Student: A helix-borne tryptophan stands out in this glutamate-rich site on a DUF6879 domain-containing protein from Streptomyces.

The target sequence, possibly one domain of the protein, is: MHLDGDQWTAFFGSFEREAFRLETLPAYSMEGEEEEFETFQATGKLELPEDDPWLVKVRSFRDSGRRIRRVHVVTRPLSDYLRYEFAAYRYNVEAGEDVRILDLTDRENPGLPDRDFWLFDSSKVVAMNYRSDGTQISRDLLEVPDLNQYRQWKELALSLSVPFSEYGAD

The starting minibinder, 82 residues long, is: SIRESFERVLDAFEEAAPDALSPEAKRLLKAARAIVKNLDSSSMAKLRKLLRKLYSASPPSVRGDFLKKIRAQFRGLGMEMR

In silico complex, binder last:
């Protein structure tokens, strides 16, 4: 089932215990980020306001006892987009997001998929589909996911990744 | 919701704006509020364009804070949607 923007926002807010995200792309082409990305490229700096809506959401999850976790699979050299995203990750971590990096530069992929997904409460899977240029195609709630496979991918990604705060970005 | 988040940005702008908003800025604000009321993925690009015009038409005293809030909305939306 495709989830449009409003359906997705409602679905995302409904998890009870844990949201896990696997991110696999070197860049995401998200509408509305262009100006801030260009400013970051020019200055090397990113300052997020206290009321940044993602940070407010992450703090709300933390304050209600819910966990949000992210593993970003990367290969060096980091793209300009990833450098921009990493500048934001310190805010995400401070707000309570478990942000982790799995660096595959000098190793083979240990069996992780080459596609993005969210796993909610270890029971609901949303496939996050992208074109090769990083533009988003769809968000698909899987009706009959192979849950054992997605749970194994989550555990593998978490076990082999390091916390962002310990990762030497650059 | 996304709609409510953008409504808050426009409310903060209007509250901070001096009484001397130009007729152009008033028209742009009204147009932006109309789009936000029925906001969906097909109208997001139009909203972005209107907010840029509103920023350019706004008085300097509110311009910097408004730009920061617009950027945060689109960045935060990007984090959620991707």
């Amino acid at each position: 089932m495709h989830l449009d923007g409003d359906q997705w926002t409602a679905f995302f807010g409904s998890f009870e215990r844990e949201a896990f995200r696997l991110e696999t792309l070197p860049a995401y082409s998200m509408e509305g980020e262009e100006e801030e990305f260009e400013t970051f490229q020019a200055t090397g700096k990113l300052e997020l306001p206290e009321d940044d809506p993602w940070l407010v959401k992450v703090r709300s999850f933390r304050d209600s006892g819910r966990r949000i976790r992210r593993v970003h699979v990367v290969t060096r050299p980091l793209s300009d987009y990833l450098r921009y995203e990493f500048a934001a990750y310190r805010y995400n971590v401070e707000a309570g997001e478990d942000v982790r990096i799995l660096d595959l530069t000098d190793r083979e992929n240990p069996g992780l998929p080459d596609r993005d997904f969210w796993l909610f409460d270890s029971s609901k899977v949303v496939a996050m589909n992208y074109r090769s240029d990083g533009t988003q195609i769809s968000r698909d709630l899987l009706e009959v996911p192979d849950l054992n496979q997605y749970r194994q991918w989550k555990e593998l990604a978490l076990s082999l990744s390091v916390p962002f705060s310990e990762y030497g970005a650059d | 919701s996304i709609r409510e988040s953008f409504e808050r940005v426009l409310d903060a702008f209007e509250e901070a704006a001096p009484d001397a908003l130009s007729p152009e800025a008033k028209r742009l604000l009204k147009a932006a509020r109309a789009i936000v009321k029925n906001l969906d993925s097909s109208s997001m690009a139009k909203l972005r364009k209107l907010l840029r015009k509103l920023y350019s038409a706004s008085p300097p005293s509110v311009r910097g804070d408004f730009l920061k809030k617009i950027r945060a909305q689109f960045r935060g939306l990007g984090m959620e949607m991707r």

How do we judge changes to the binder?

Tutor: Each step is made on the best design so far, the reference, and compared with it. All structures and outcomes here are computed, and none is measured.

Student: Would you keep or drop Lys68 to Leu?

Tutor: Either way; predicted binding hardly shifts. On binder helix 4, lysine has no steady partner, while leucine rests against target Pro49. That nonpolar contact brings no clear benefit, so the starting design remains the reference.

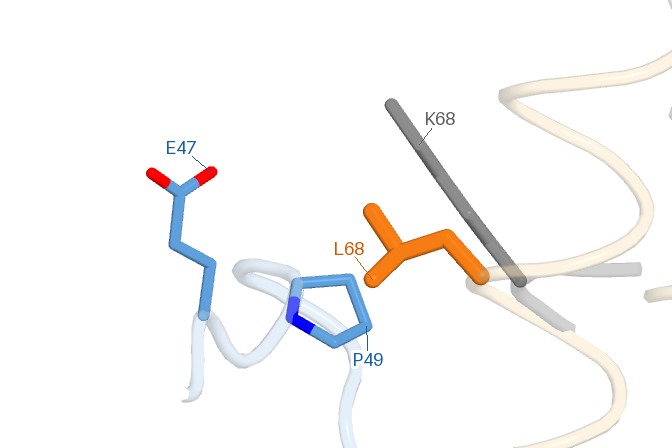
Lys68 to Leu near target Glu47 and Pro49, with the old side chain gray, the new one orange and target residues blue. These views use one predicted model apiece and draw its polar contacts as dashes; the description keeps to bonds found in a majority of the models.

Student: What happens with Lys69 to Gln, Arg75 to Leu and Arg82 to Asn?

Tutor: Predicted binding drops sharply, and the variant has no reliable placement. In the reference, Lys69 and Arg75 form salt bridges with target Asp51 and Asp52, while the terminal Arg82 pairs with target Glu23 and Glu85. Removing positive charges from an acidic surface probably hurts, though their shares cannot be separated.

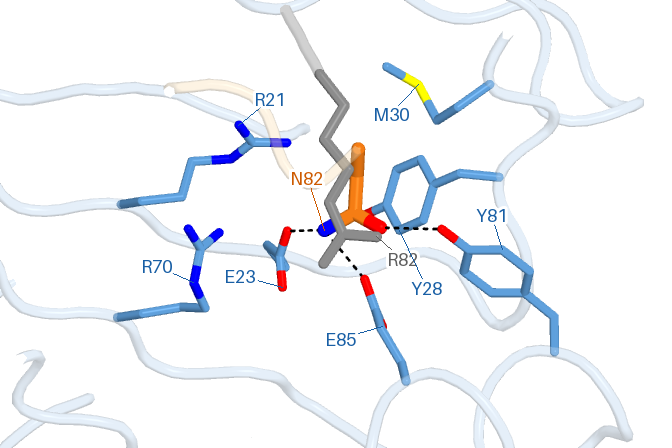
Arg82 to Asn among target Arg21, Glu23, Tyr28 and Glu85.

Student: Is the effect of Phe74 to Trp positive, negative or null?

Tutor: Negative for predicted affinity. Either ring on helix 4 lies against target Gly32, so the larger one gains no partner. Binder Arg82 also loses its packing against target Glu85, which may contribute.

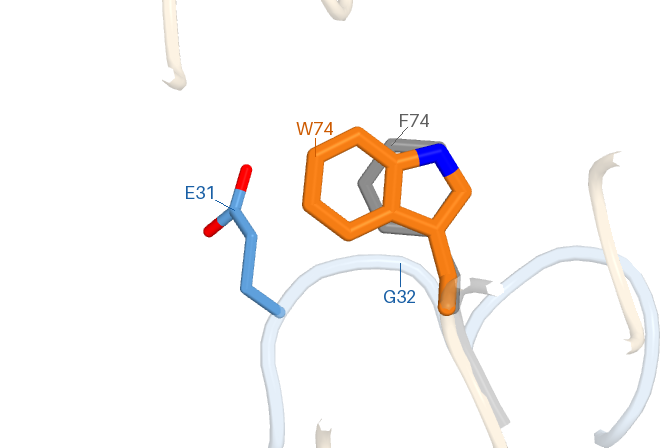
Phe74 to Trp beside target Glu31 and Gly32.

Student: How would you classify Ser1 to Met, Phe74 to Leu and Met81 to Gln?

Tutor: Predicted binding is greatly decreased, with no trustworthy complex to inspect. Ser1 has no stable contact to lose, but Phe74 covers target Gly32, and Met81 meets target Gly5 and Trp8. Disturbing that packing is a possible cause.

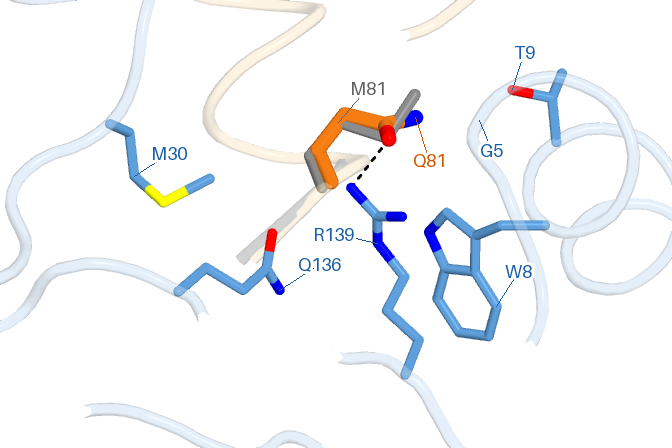
Met81 to Gln near target Gly5, Trp8 and Gln136.

Student: Would you keep Arg48 to Asn, Leu67 to Arg, Phe74 to Trp and Met79 to Phe?

Tutor: Keep them; predicted binding improves, making this the reference. On helix 3, position 48 trades a salt bridge with target Glu34 for a hydrogen bond to Glu31. On helix 4, Arg67 pairs with target Glu35, which leucine only grazes. Trp74 covers target Glu31 as well as Gly32, and Phe79 reaches beyond target Trp54 to Ala88 and Tyr89. Since Trp74 alone is unfavorable, the gain presumably depends on the accompanying changes.

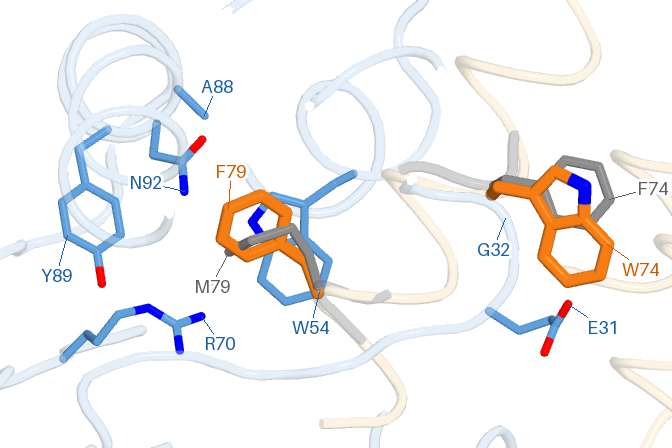
Met79 to Phe and Phe74 to Trp, with target Glu31, Gly32, Trp54 and Tyr89.

Student: What happens with Arg3 to His, Leu39 to Phe and Phe79 to Tyr?

Tutor: Binding is expected to stay put, so the reference stands. On helix 1, His3 replaces a salt bridge to target Asp6 with a hydrogen bond, and loop residue 39 remains peripheral. Tyr79 keeps target Trp54 but exchanges Ala88 and Tyr89 for Arg70 and a hydrogen bond to Asn92. These trades may balance.

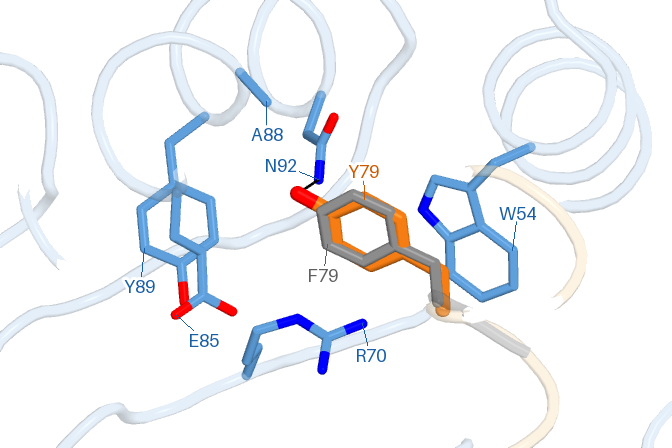
Phe79 to Tyr among target Trp54, Arg70 and Asn92.

Student: Are Asn48 to Arg, Arg71 to Ala, Trp74 to Phe and Phe79 to Met together positive, negative or null?

Tutor: Negative, in the prediction. Arg48 gains a salt bridge to target Glu31, but Phe74 no longer reaches that residue. Position 71 shifts from target Glu35 to Glu36, and Met79 retains only target Trp54. Binder Arg3 and Ser41 also lose bonds, so the cost may be spread around.

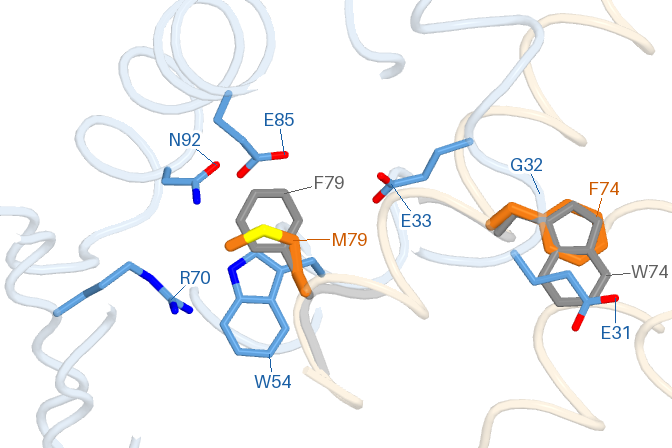
Phe79 to Met and Trp74 to Phe, with target Glu31, Gly32 and Trp54.

Student: Classify Ala45 to Leu, Trp74 to Arg, Glu80 to Asp and Arg82 to Ala.

Tutor: Computed binding is greatly decreased, and the binder's position becomes uncertain. In the reference, Ala45 is marginal, Trp74 covers target Gly32, and Glu80 pairs with target Lys57. Aspartate has less reach, and alanine cannot supply Arg82's salt bridges, so several losses are plausible.

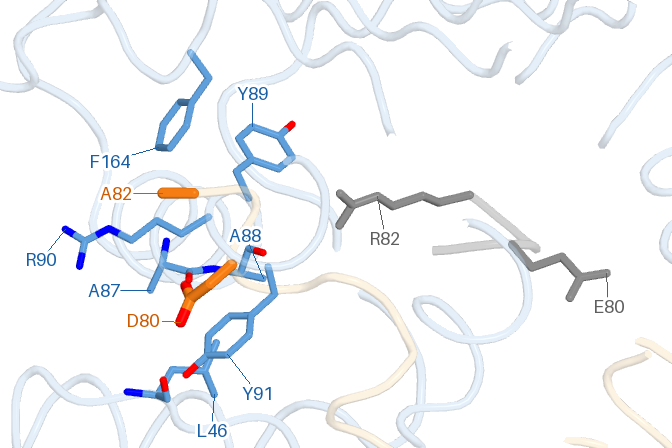
Arg82 to Ala and Glu80 to Asp, overlaid on the earlier design's pose, with target Ala88, Tyr89 and Arg90.

Student: Would you keep Ser41 to Asn, Gln73 to Ile and Arg82 to Met?

Tutor: Drop them; predicted binding suffers badly, and no convincing arrangement emerges. In the reference, loop residue Ser41 hydrogen-bonds to target Asp4 and Arg139, while Gln73 skims target Pro53. Methionine offers much of arginine's length without its charge, which may be what position 82 misses.

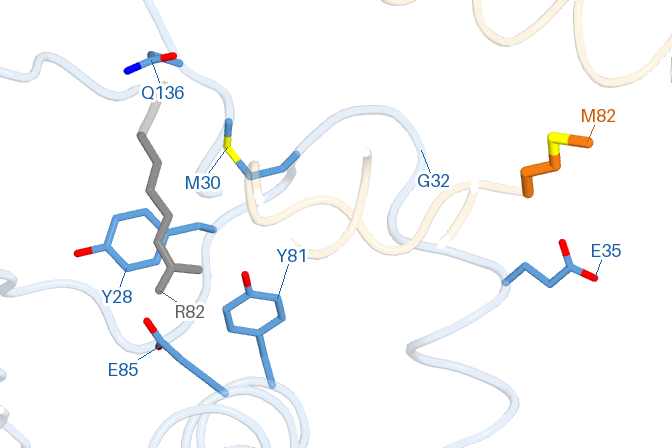
Arg82 to Met, overlaid on the earlier design's pose, with target Tyr28, Met30 and Glu85.

Student: What happens with Gly78 to Ala?

Tutor: Predicted binding goes up, and this becomes the reference. Glycine scarcely reaches target Met30 and Glu33, whereas alanine sits against both. The added methyl probably fills a small gap, and alanine's greater preference for helices may also steady helix 4.

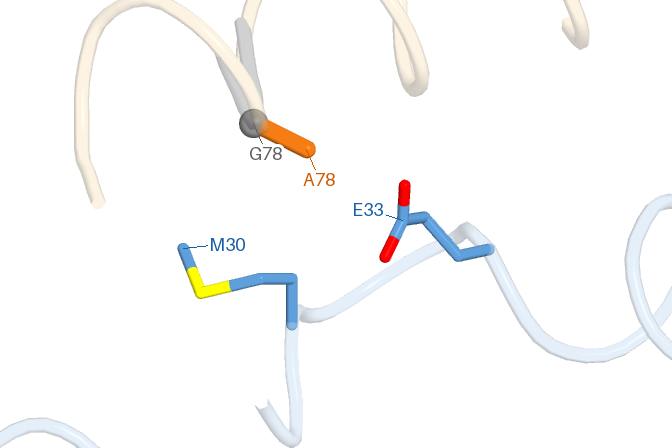
Gly78 to Ala beside target Met30 and Glu33.

Student: Are Arg71 to Asn, Gln73 to Val and Phe79 to Met positive, negative or null?

Tutor: Positive for modelled affinity, so all three enter the reference. Asn71 hydrogen-bonds to target Glu35 in place of a salt bridge. Val73 settles against target Pro53, a good nonpolar match, and binder Ile2 and Ser5 join it there. Met79 keeps only target Trp54, so the new packing may outweigh the ring's lost contacts.

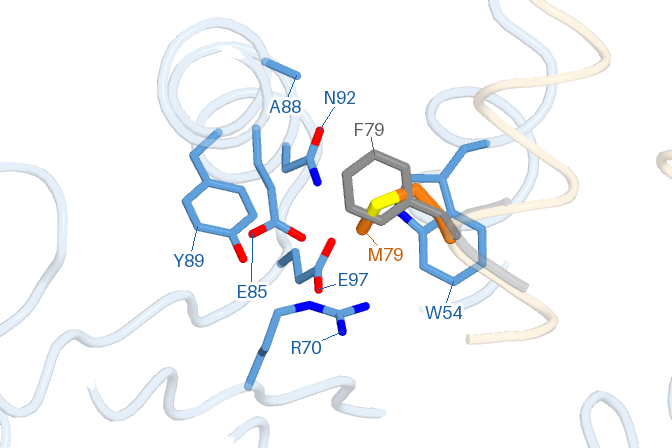
Phe79 to Met among target Trp54, Arg70, Ala88 and Tyr89.

Student: Classify Lys69 to His, Asn71 to Gly, Met79 to Phe and Met81 to Arg.

Tutor: Predicted binding is greatly decreased. Phe79 spreads over more surface, but His69 only brushes target Asp51, and Gly71 loses the bond to target Glu35. Arg81 loses a backbone hydrogen bond to target Arg139. A loosened helix and repulsion between arginines are both possible explanations.

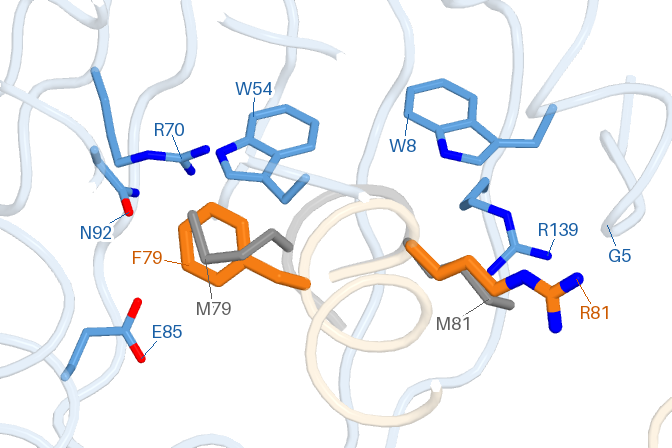
Met81 to Arg and Met79 to Phe, with target Trp8, Trp54 and Arg139.

Student: Would you keep Ala45 to Phe, Arg67 to Val, Ala78 to Thr and Glu80 to Asp?

Tutor: Drop them; computed binding is far weaker. Phe45 gains contact with target Glu31, and Thr78 hydrogen-bonds to target Glu33. However, Val67 forfeits the salt bridge to target Glu35, and the shorter Asp80 loses target Thr9 and Phe12 while keeping Lys57. Valine and threonine also tend to suit helices less well.

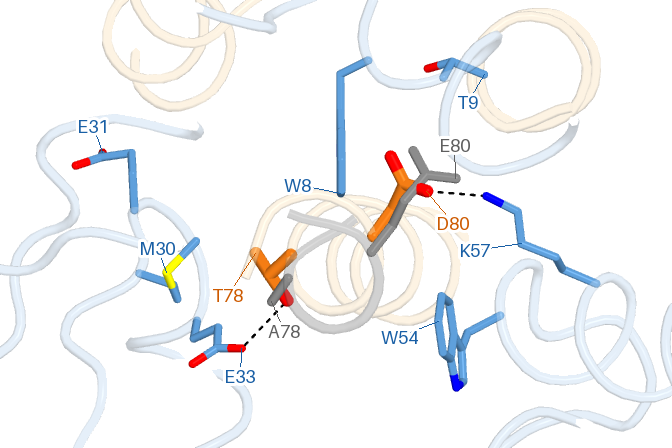
Glu80 to Asp and Ala78 to Thr, with target Thr9, Glu33 and Lys57.

Student: What happens with Ser42 to Asn?

Tutor: Predicted binding stays put, as does the reference. Either small polar residue in this binder loop only grazes target Asp4, so there seems little to gain or lose.

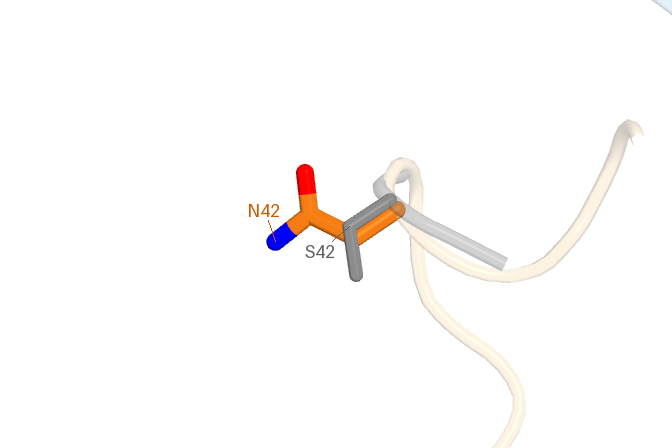
Ser42 to Asn, with no target residue near enough to draw.

Student: Are Lys68 to Leu, Met79 to Phe and Met81 to Gln positive, negative or null?

Tutor: Null, as predicted affinity goes, so none is carried forward. Leu68 gains target Glu47 and Pro49, and Phe79 adds target Glu85, Ala88 and Tyr89. Gln81 keeps its backbone bonds and adds a hydrogen bond to target Arg139, while binder Ser41 loses one. Glutamine is tolerated here, so it need not be the culprit in its earlier appearance.

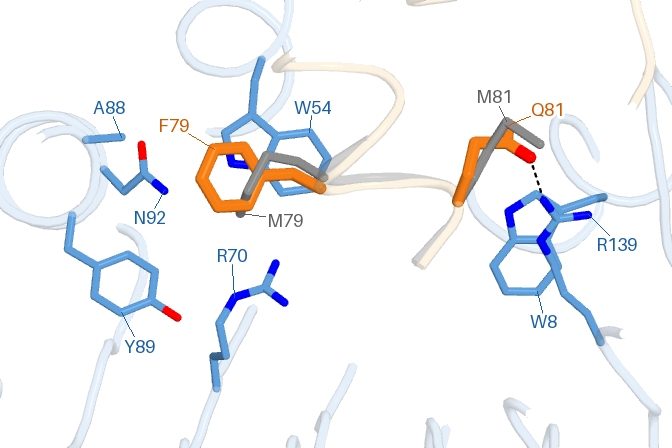
Met81 to Gln and Met79 to Phe, with target Trp54, Tyr89 and Arg139.

Student: Classify Lys46 to Glu, Lys68 to Leu and Lys69 to His.

Tutor: Predicted binding is essentially unchanged, and the reference holds. None of these lysines has a steady partner, nor does Glu46. Leu68 and His69 meet target Pro49, and His69 hydrogen-bonds to target Asp51. Binder Ile2 loses its packing, perhaps offsetting this.

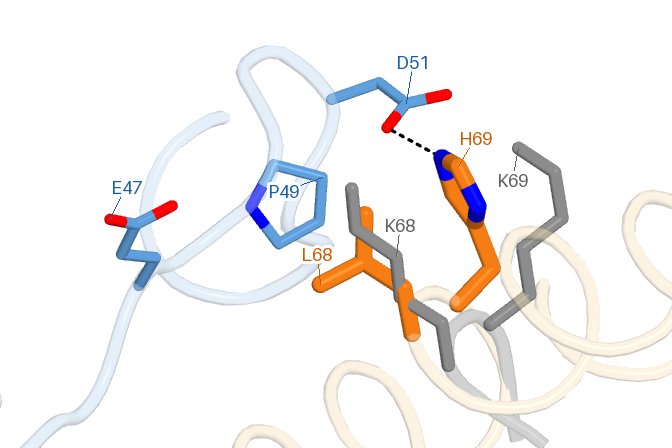
Lys69 to His and Lys68 to Leu near target Glu47, Pro49 and Asp51.

Student: Would you keep Arg67 to His, Met81 to Arg and Arg82 to Leu?

Tutor: Drop them; expected binding falls steeply, leaving no dependable pose. Mostly neutral histidine is a poor substitute opposite target Glu35, and leucine cannot form salt bridges with target Glu23 and Glu85. An arginine next door at 81 apparently does not compensate.

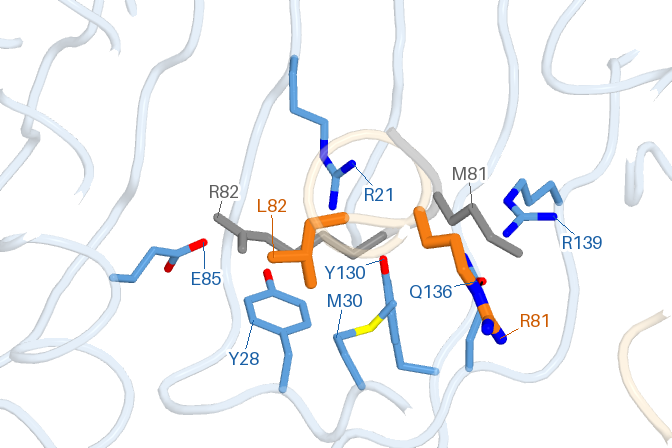
Arg82 to Leu and Met81 to Arg, with target Tyr28, Glu85 and Arg139.

Student: What happens with Asn48 to Arg, Asn71 to Arg, Val73 to Gln and Ala78 to Gly?

Tutor: Predicted binding goes far down, and the binder cannot be placed reliably. Losing the asparagines' hydrogen bonds and the packing at target Pro53 and Met30 may matter. Yet all four restore starting residues, so the contacts don't fully explain so large a fall.

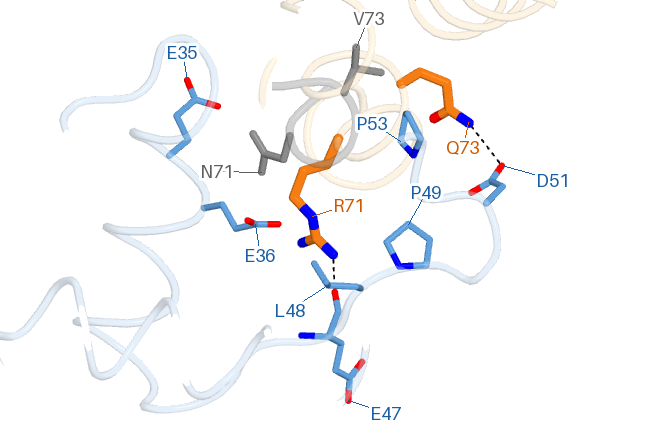
Asn71 to Arg and Val73 to Gln, with target Glu35, Glu36 and Pro53.

Student: Which design comes out best overall?

Tutor: The current reference, predicted to bind far better than the start, with a confidently modelled interface. It carries Arg48 to Asn, Leu67 to Arg, Arg71 to Asn, Gln73 to Val, Phe74 to Trp and Gly78 to Ala.

Its sequence is: SIRESFERVLDAFEEAAPDALSPEAKRLLKAARAIVKNLDSSSMAKLNKLLRKLYSASPPSVRGDFRKKINAVWRGLAMEMR

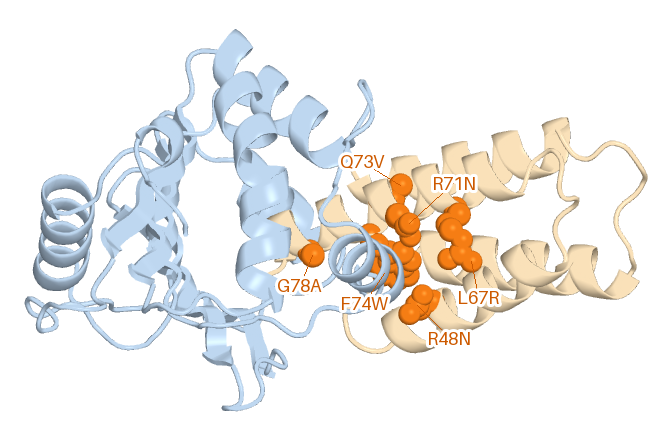
The final complex, with the target pale blue, the binder pale orange and side chains that differ from the start as orange spheres.

Student: So what does this target want from a binder?

Tutor: The predictions favor an interface carried by helix 4 and the chain's end. Binder Arg82 pairs with target Glu23 and Glu85 while lying against Tyr28 and Met30. Binder Glu80 has the length to reach target Thr9, Phe12 and Lys57. Every variant replacing either fares far worse, though always with other changes present.

Along the acidic surface, they favor arginines at binder positions 67 and 75, facing target Glu35 and Asp52, with neutral hydrogen bonders at 48 and 71. Compact nonpolar residues suit 73 and 78, and Ala78 is the only gain isolated by a single change. Position 79 accepts methionine or an aromatic ring against target Trp54. Position 74 is aromatic in every reference, although tryptophan alone is a setback.

They argue against removing Arg82's charge, shortening Glu80, placing arginine at 81 or putting glycine at 71 or 78. Extra contacts from binder positions 68 and 69 bring no predicted gain.